Student: Which surface of the target does the binder cover?

Tutor: A mostly helical one: a hydrophobic stretch near the N-terminus and, beside it, a later region rich in charged residues.

Student: The target is a DUF4168 domain-containing protein from Flavobacterium: MKNFLVVGILFFSLVSFAQKTTQATLTSPQTTKSAGIDVKKVESNLEELSTVLTLTEQQRESFKELFTTKYRLLNEATGGSEERKEIIYQTIARKIEASIPADQFEKLKANKEVFHNITH

The starting design is an 89-residue minibinder: SDVERFLRIMFRIYDVLQRINRAGSKEEELRYAREALELYKEVKPLARGNAEARELFDLAVIAILESLEKEPEFREILREMYRLSKELN

Folding the sequences together gives this model.
Amino acid sequence: MKNFLVVGILFFSLVSFAQKTTQATLTSPQTTKSAGIDVKKVESNLEELSTVLTLTEQQRESFKELFTTKYRLLNEATGGSEERKEIIYQTIARKIEASIPADQFEKLKANKEVFHNITH
Amino acid sequence: SDVERFLRIMFRIYDVLQRINRAGSKEEELRYAREALELYKEVKPLARGNAEARELFDLAVIAILESLEKEPEFREILREMYRLSKELN
Repeated sequence: MKNFLVVGILFFSLVSFAQKTTQATLTSPQTTKSAGIDVKKVESNLEELSTVLTLTEQQRESFKELFTTKYRLLNEATGGSEERKEIIYQTIARKIEASIPADQFEKLKANKEVFHNITH
Repeated sequence: SDVERFLRIMFRIYDVLQRINRAGSKEEELRYAREALELYKEVKPLARGNAEARELFDLAVIAILESLEKEPEFREILREMYRLSKELN
């Protein structure tokens, strides 16, 4: 059963990317609030991010979803390889990079402690 | 276009991942894993230069690791998958 979680996320993400790239009018929905995710950890990530960047309400909701996905992936990786965890950290960093202007991303990366905490 | 080709190969990767998860024997599983590796190699350069495409590539690597990392027979294939993801940076 674990084998289907990340494959399912991949499929949904591919469909969303395909719609966006082909300029289809269907907006990718999203996200689901997953049972068993530690909401306090997600809120802590949002609070730390907010010390470095000023987020709109829309950005705040998007990052809430991103951090929820991060912890879902990390929870499924418990007991898994360090290589899988490293790729999770990398994909979260890339998603953050894609979500904000480059100057804001560089400002965020310069705060190494915050950047570490929100990608890990 | 490169975007269309990227998507076509990524959906083939998705299909092969489903076959890995449903394989009825270790021999089938290994055959599909090798097929997947070739598709990952083919799609990797198409992800370059697009942060969202690079993210999708990494998610596909996470998926095959999740499926196979507990099975020592796949250690070498998965090491190669990991290298592909790191090289894309």

Tutor: All structures and binding effects here are computed, not measured. Each design changes the binder and is compared with the reference, the best design so far.

Student: I'm tempted to drop L56F/Y82D from the panel. Would that mean missing a better binder?

Tutor: No, predicted binding declines sharply. Binder L56 lies against target S13, L14 and F17, and binder Y82 against target E83 and I87. The changed design has no reliable placement. Phenylalanine may crowd the first site, or aspartate may be repelled by E83.

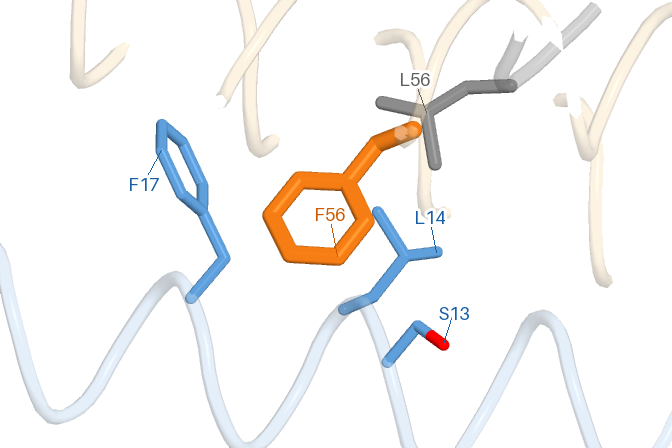
L56F beside target S13, L14 and F17, with the old side chain gray, the new one orange and target residues blue. Here and below, any dashes link polar atoms that lie close in one sampled model; only those that persist from model to model count as bonds in the text.

Student: How does E55A/E66D/S67I look for binding?

Tutor: Very promising: predicted binding improves greatly, and this becomes the reference. Binder I67 packs against target V7, where serine only grazed target N3. The shorter D66 keeps the salt bridge to target R84. A55 gives up the bridge to target K95, which binder E52 takes over. Added hydrophobic contact plausibly helps, but the changes share the credit.

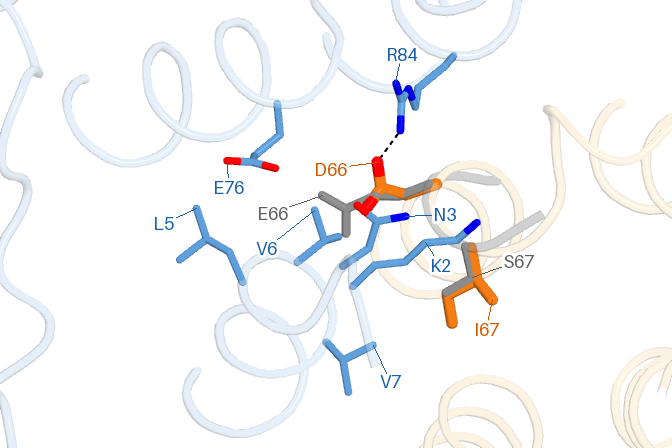
E66D and S67I with target N3, V6, V7, R84 and neighbors.

Student: Is the effect of R54A/Y82P/K86H on affinity positive, negative, or null?

Tutor: About null in the predictions, so the reference stays. A54 loses a salt bridge to target E97 but also removes a positive charge near target R94, which may compensate. P82 still touches target E83 and I87. H86 loses the hydrogen bond to target Q90, while binder N89 gains one.

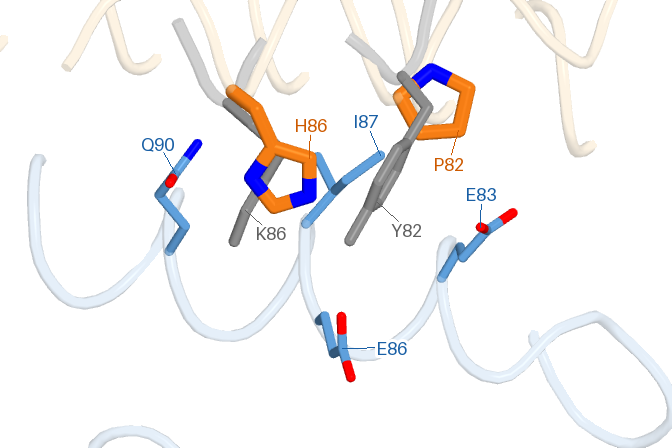
Y82P and K86H with target E83, E86, I87 and Q90.

Student: In which direction does A55E/D66N/E71Y push binding?

Tutor: Steeply downward, as modelled. Neutral N66 has only a hydrogen bond to target R84, where aspartate made a salt bridge. E55 reclaims target K95 as binder E52 loses it, and position 71 has no lasting contact either way. The lost charge at 66 is a plausible cause.

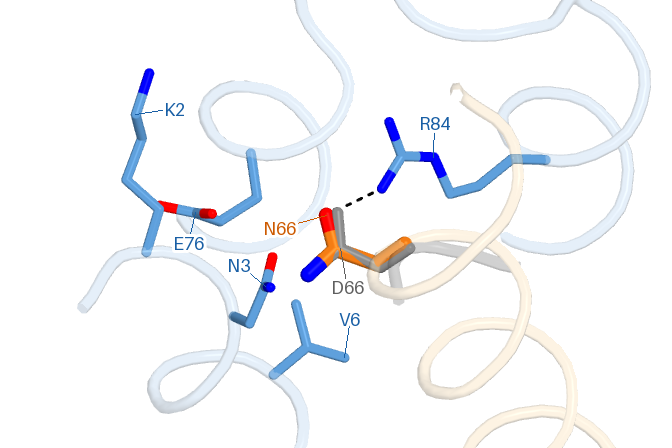
D66N with target N3, V6, E76 and R84.

Student: Would skipping A55E/I62H/E71R mean missing a better binder?

Tutor: No, computed binding falls steeply, with no dependable complex. Binder I62 sits against target I87 and I88, a hydrophobic spot that probably suits polar histidine poorly. The changes at 55 and 71 may contribute too.

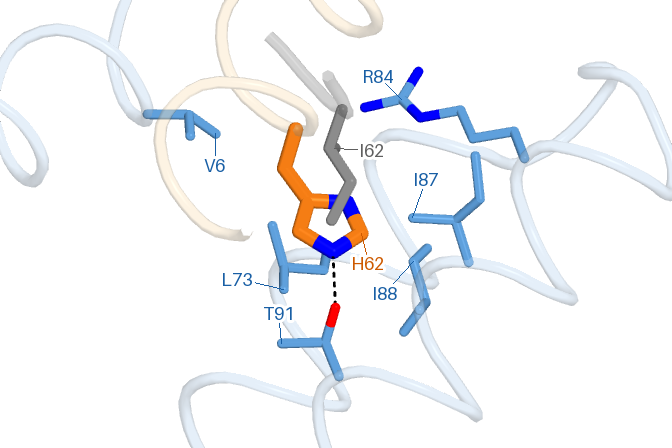
I62H among target V6, L73, I87, I88 and T91.

Student: How does R22E/N50S look?

Tutor: Unremarkable, with predicted binding about unchanged, so it isn't kept. E22 just brushes target K2, and S50 loses a faint touch on target F17. Both positions seem peripheral.

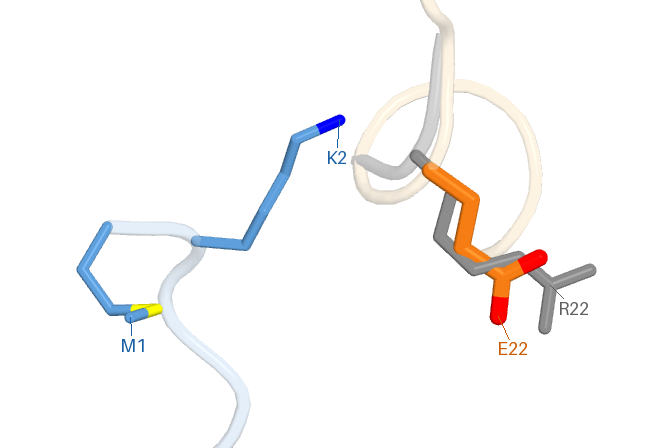
R22E near target M1 and K2.

Student: Is A55V/Y82D positive, negative, or null for affinity?

Tutor: Strongly negative in the predictions, and the binder's placement becomes uncertain. Binder A55 rests against target R94 and K95, and branched valine is less comfortable in a helix. Y82 hydrogen-bonds to target E86, so aspartate would face both E83 and E86. Its second appearance in a steep decline suggests repulsion, though it is never tested alone.

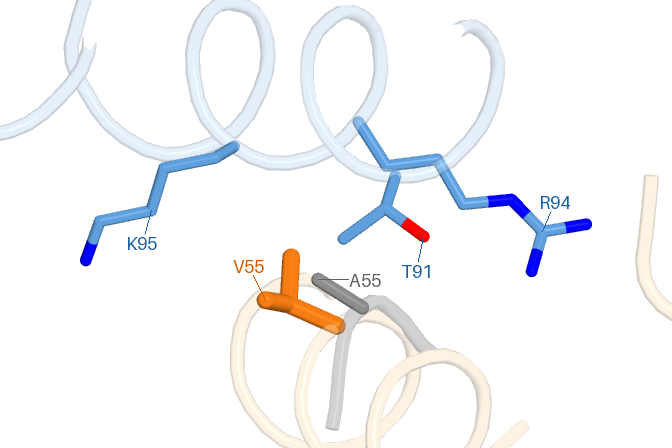
A55V beside target T91, R94 and K95.

Student: Which way does G49A/N50S/I64M/L68F push binding?

Tutor: Upward in the predictions, making it the new reference. Of the changed residues, only F68 gains a steady contact, against target K2, whose long side chain can lie along a ring. Binder L17 also now meets target V7, and binder I20 meets target K2 and F4. Broader coverage of the N-terminus may outweigh the lost salt bridges to target K95 and E97.

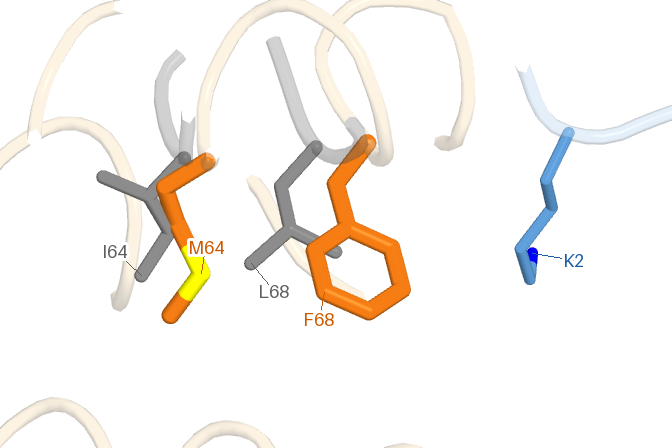
L68F and I64M with target K2.

Student: I'm tempted to drop Y14R/E29Y/E52Y/R54G. Would I miss anything?

Tutor: No, predicted binding declines sharply, and no trustworthy arrangement emerges. Binder Y14 covers target V7 and F11, an awkward place for a charge. Binder E29 and E52 form salt bridges with target K2 and K20, which tyrosines cannot, and glycine at 54 may loosen the helix. Any of these could matter.

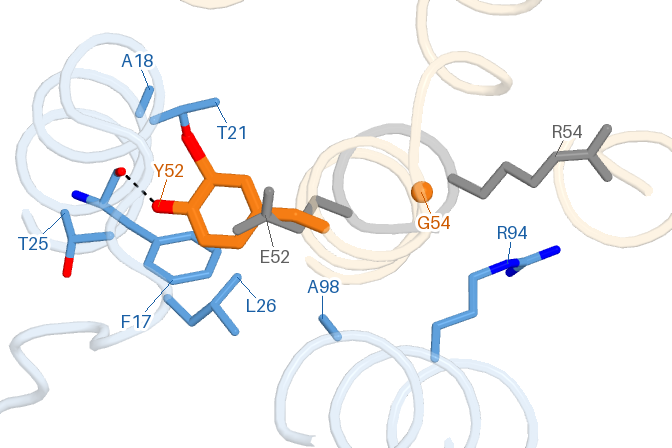
E52Y and R54G with target F17, R94, A98 and neighbors.

Student: How does L56I/E69A look for binding?

Tutor: Very poor; modelled binding deteriorates greatly. I56 touches the same target S13, L14 and F17 as leucine. A69, however, loses the salt bridge to target R84, and binder D66 loses its hydrogen bonds to target N3 and the V6 backbone. That weakened network is the more visible explanation, though isoleucine's shape could also count.

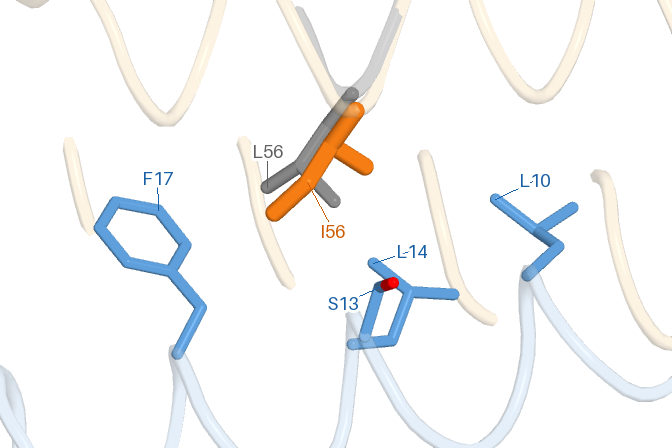
L56I against target L10, S13, L14 and F17.

Student: Is the effect of L17F/E52L/E69Q positive, negative, or null?

Tutor: Strongly negative, by prediction. Binder F17 adds contact with target L10, and L52 trades the bridge to target K20 for contact with target A98. Q69 only grazes target R84, and binder I20 and E29 stop packing on target K2. Again, a large decline accompanies loss of the charge at 69.

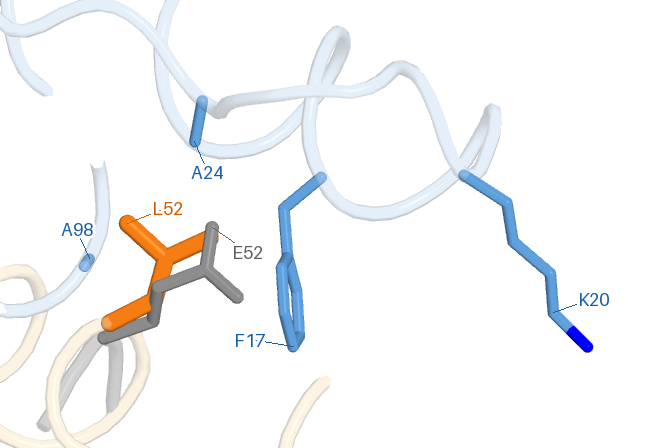
E52L with target F17, K20, A24 and A98.

Student: In which direction does V3H/F11V/E29P push binding?

Tutor: Downward, as computed. H3 gains a hydrogen bond to target T21 and touches target F17. But valine at 11 no longer reaches target F11, L14 and V15, and P29 loses the salt bridge to target K2. Those losses seem to outweigh the gain at the edge.

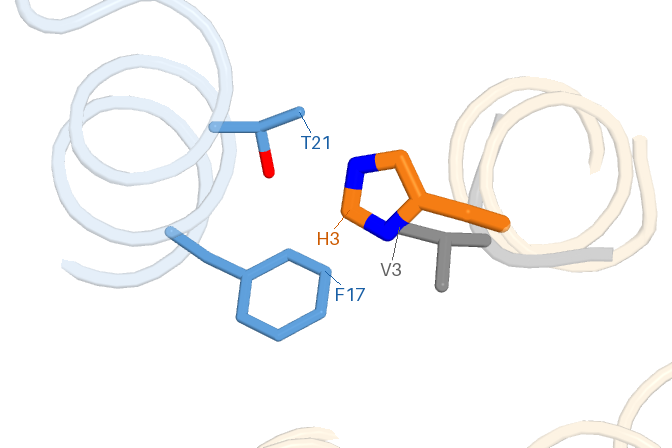
V3H beside target F17 and T21.

Student: Would dropping A55H/L65F mean missing a better binder?

Tutor: Yes, keep it; it is predicted to bind better and becomes the reference. Alanine touched only target R94, whereas H55 also reaches target K95 and hydrogen-bonds with target T91. F65 extends leucine's contact with target R84 to E83 and I87. Both larger side chains appear to fill available space, and their shares can't be separated.

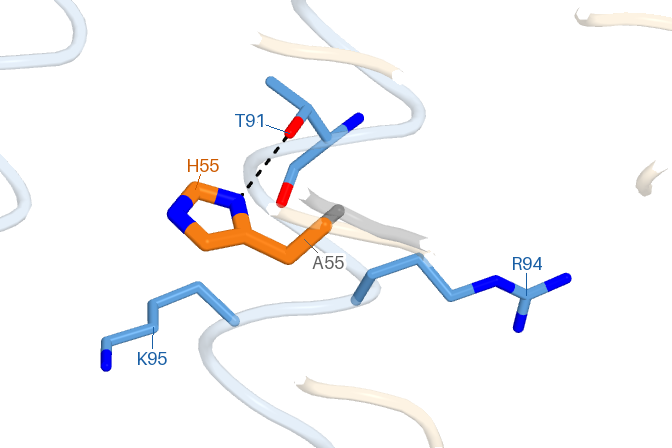
A55H with target T91, R94 and K95.

Student: How does L7I/Y14H/E52K/Y82F look?

Tutor: Unremarkable: predicted binding is about the same, and the reference stands. I7 adds contact with target T21, while H14 keeps target F11 but loses target V7. K52 turns a salt bridge with target K95 into a like-charge pairing. F82 keeps its packing without the hydrogen bond to target E86, which binder K86 now bridges. Neither that hydrogen bond nor the acid at 52 looks essential.

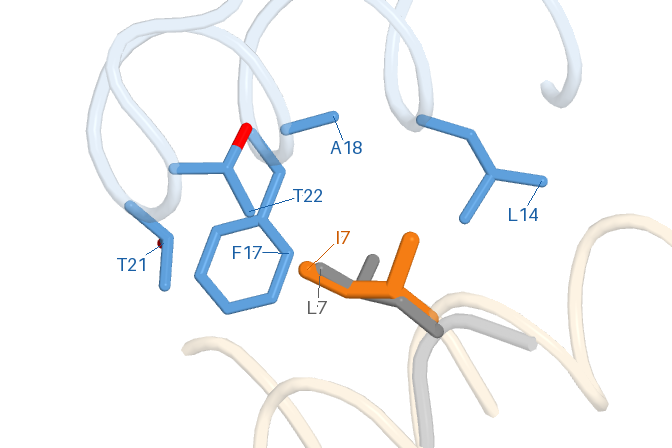
L7I with target L14, F17, A18, T21 and T22.

Student: Is F11N/Q18E/R54Q/V61P positive, negative, or null?

Tutor: Strongly negative in the predictions, without a credible bound structure. Asparagine replaces the ring covering target F11, L14 and V15. Proline replaces a valine touching target I87 and may kink the binder's third helix. Both are likelier causes than E18, at a glancing contact, or Q54, where alanine was tolerated.

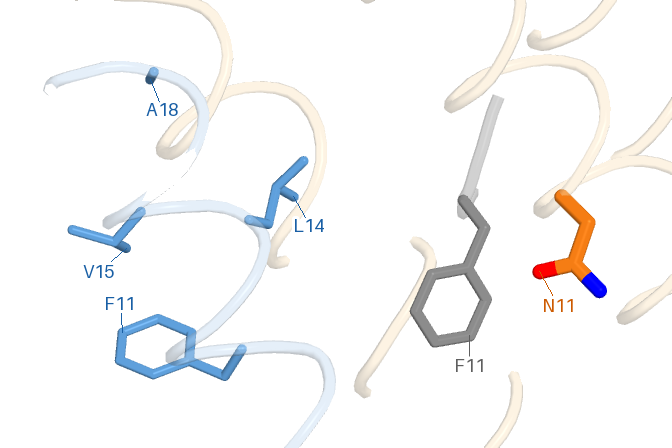
F11N with target F11, L14, V15 and A18.

Student: Which way does D66N/Y82R push binding?

Tutor: Downward, as modelled. N66 still touches target N3 and V6, but loses the salt bridge to target R84 and the hydrogen bonds to N3 and the backbone of L5 and V6. R82 gains a salt bridge to target E86, apparently not enough to compensate. Both designs carrying D66N decline, suggesting that this site favors an acid despite nearby target E76.

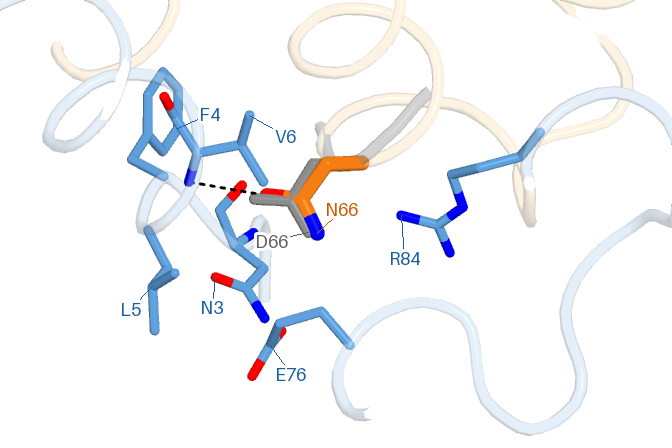
D66N with target N3, L5, V6, E76 and R84.

Student: Which design is best overall?

Tutor: The one combining G49A/N50S/E55H/I64M/L65F/E66D/S67I/L68F. Its predicted binding is far better than the start's, and its modelled interface is confident: SDVERFLRIMFRIYDVLQRINRAGSKEEELRYAREALELYKEVKPLARASAEARHLFDLAVIAMFDIFEKEPEFREILREMYRLSKELN

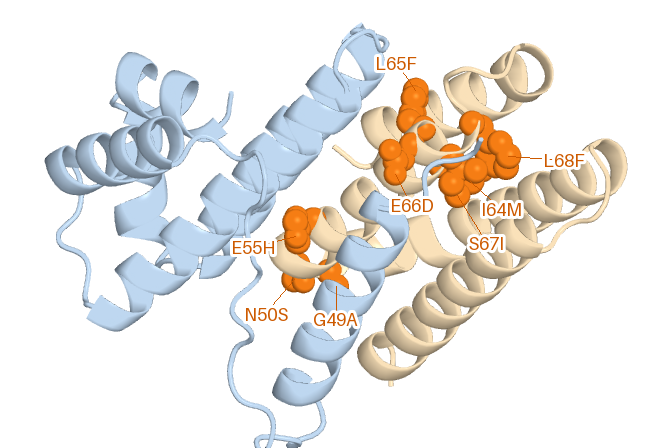
The final complex, with the target pale blue, the binder pale orange and side chains that differ from the start as orange spheres.

Student: So what does this target want from a binder?

Tutor: The predictions favor a hydrophobic core with well-placed acids, though grouped changes make each assignment an inference. Binder F11 and L56 cover the patch around target L14, and I62 meets target I87 and I88. Binder D66 and E69 both pair with target R84, and E29 pairs with target K2.

Around these, the predictions favor hydrophobic bulk at binder 65, 67 and 68, and histidine at 55 to reach target T91. Positions 22, 50, 52 and 54 look more forgiving, and 82 accepts tyrosine, phenylalanine or proline. They argue against neutralizing 66 or 69, shrinking 11, making 11 or 62 polar, reshaping L56, putting proline at 61, or placing aspartate at 82 beside the target's glutamates.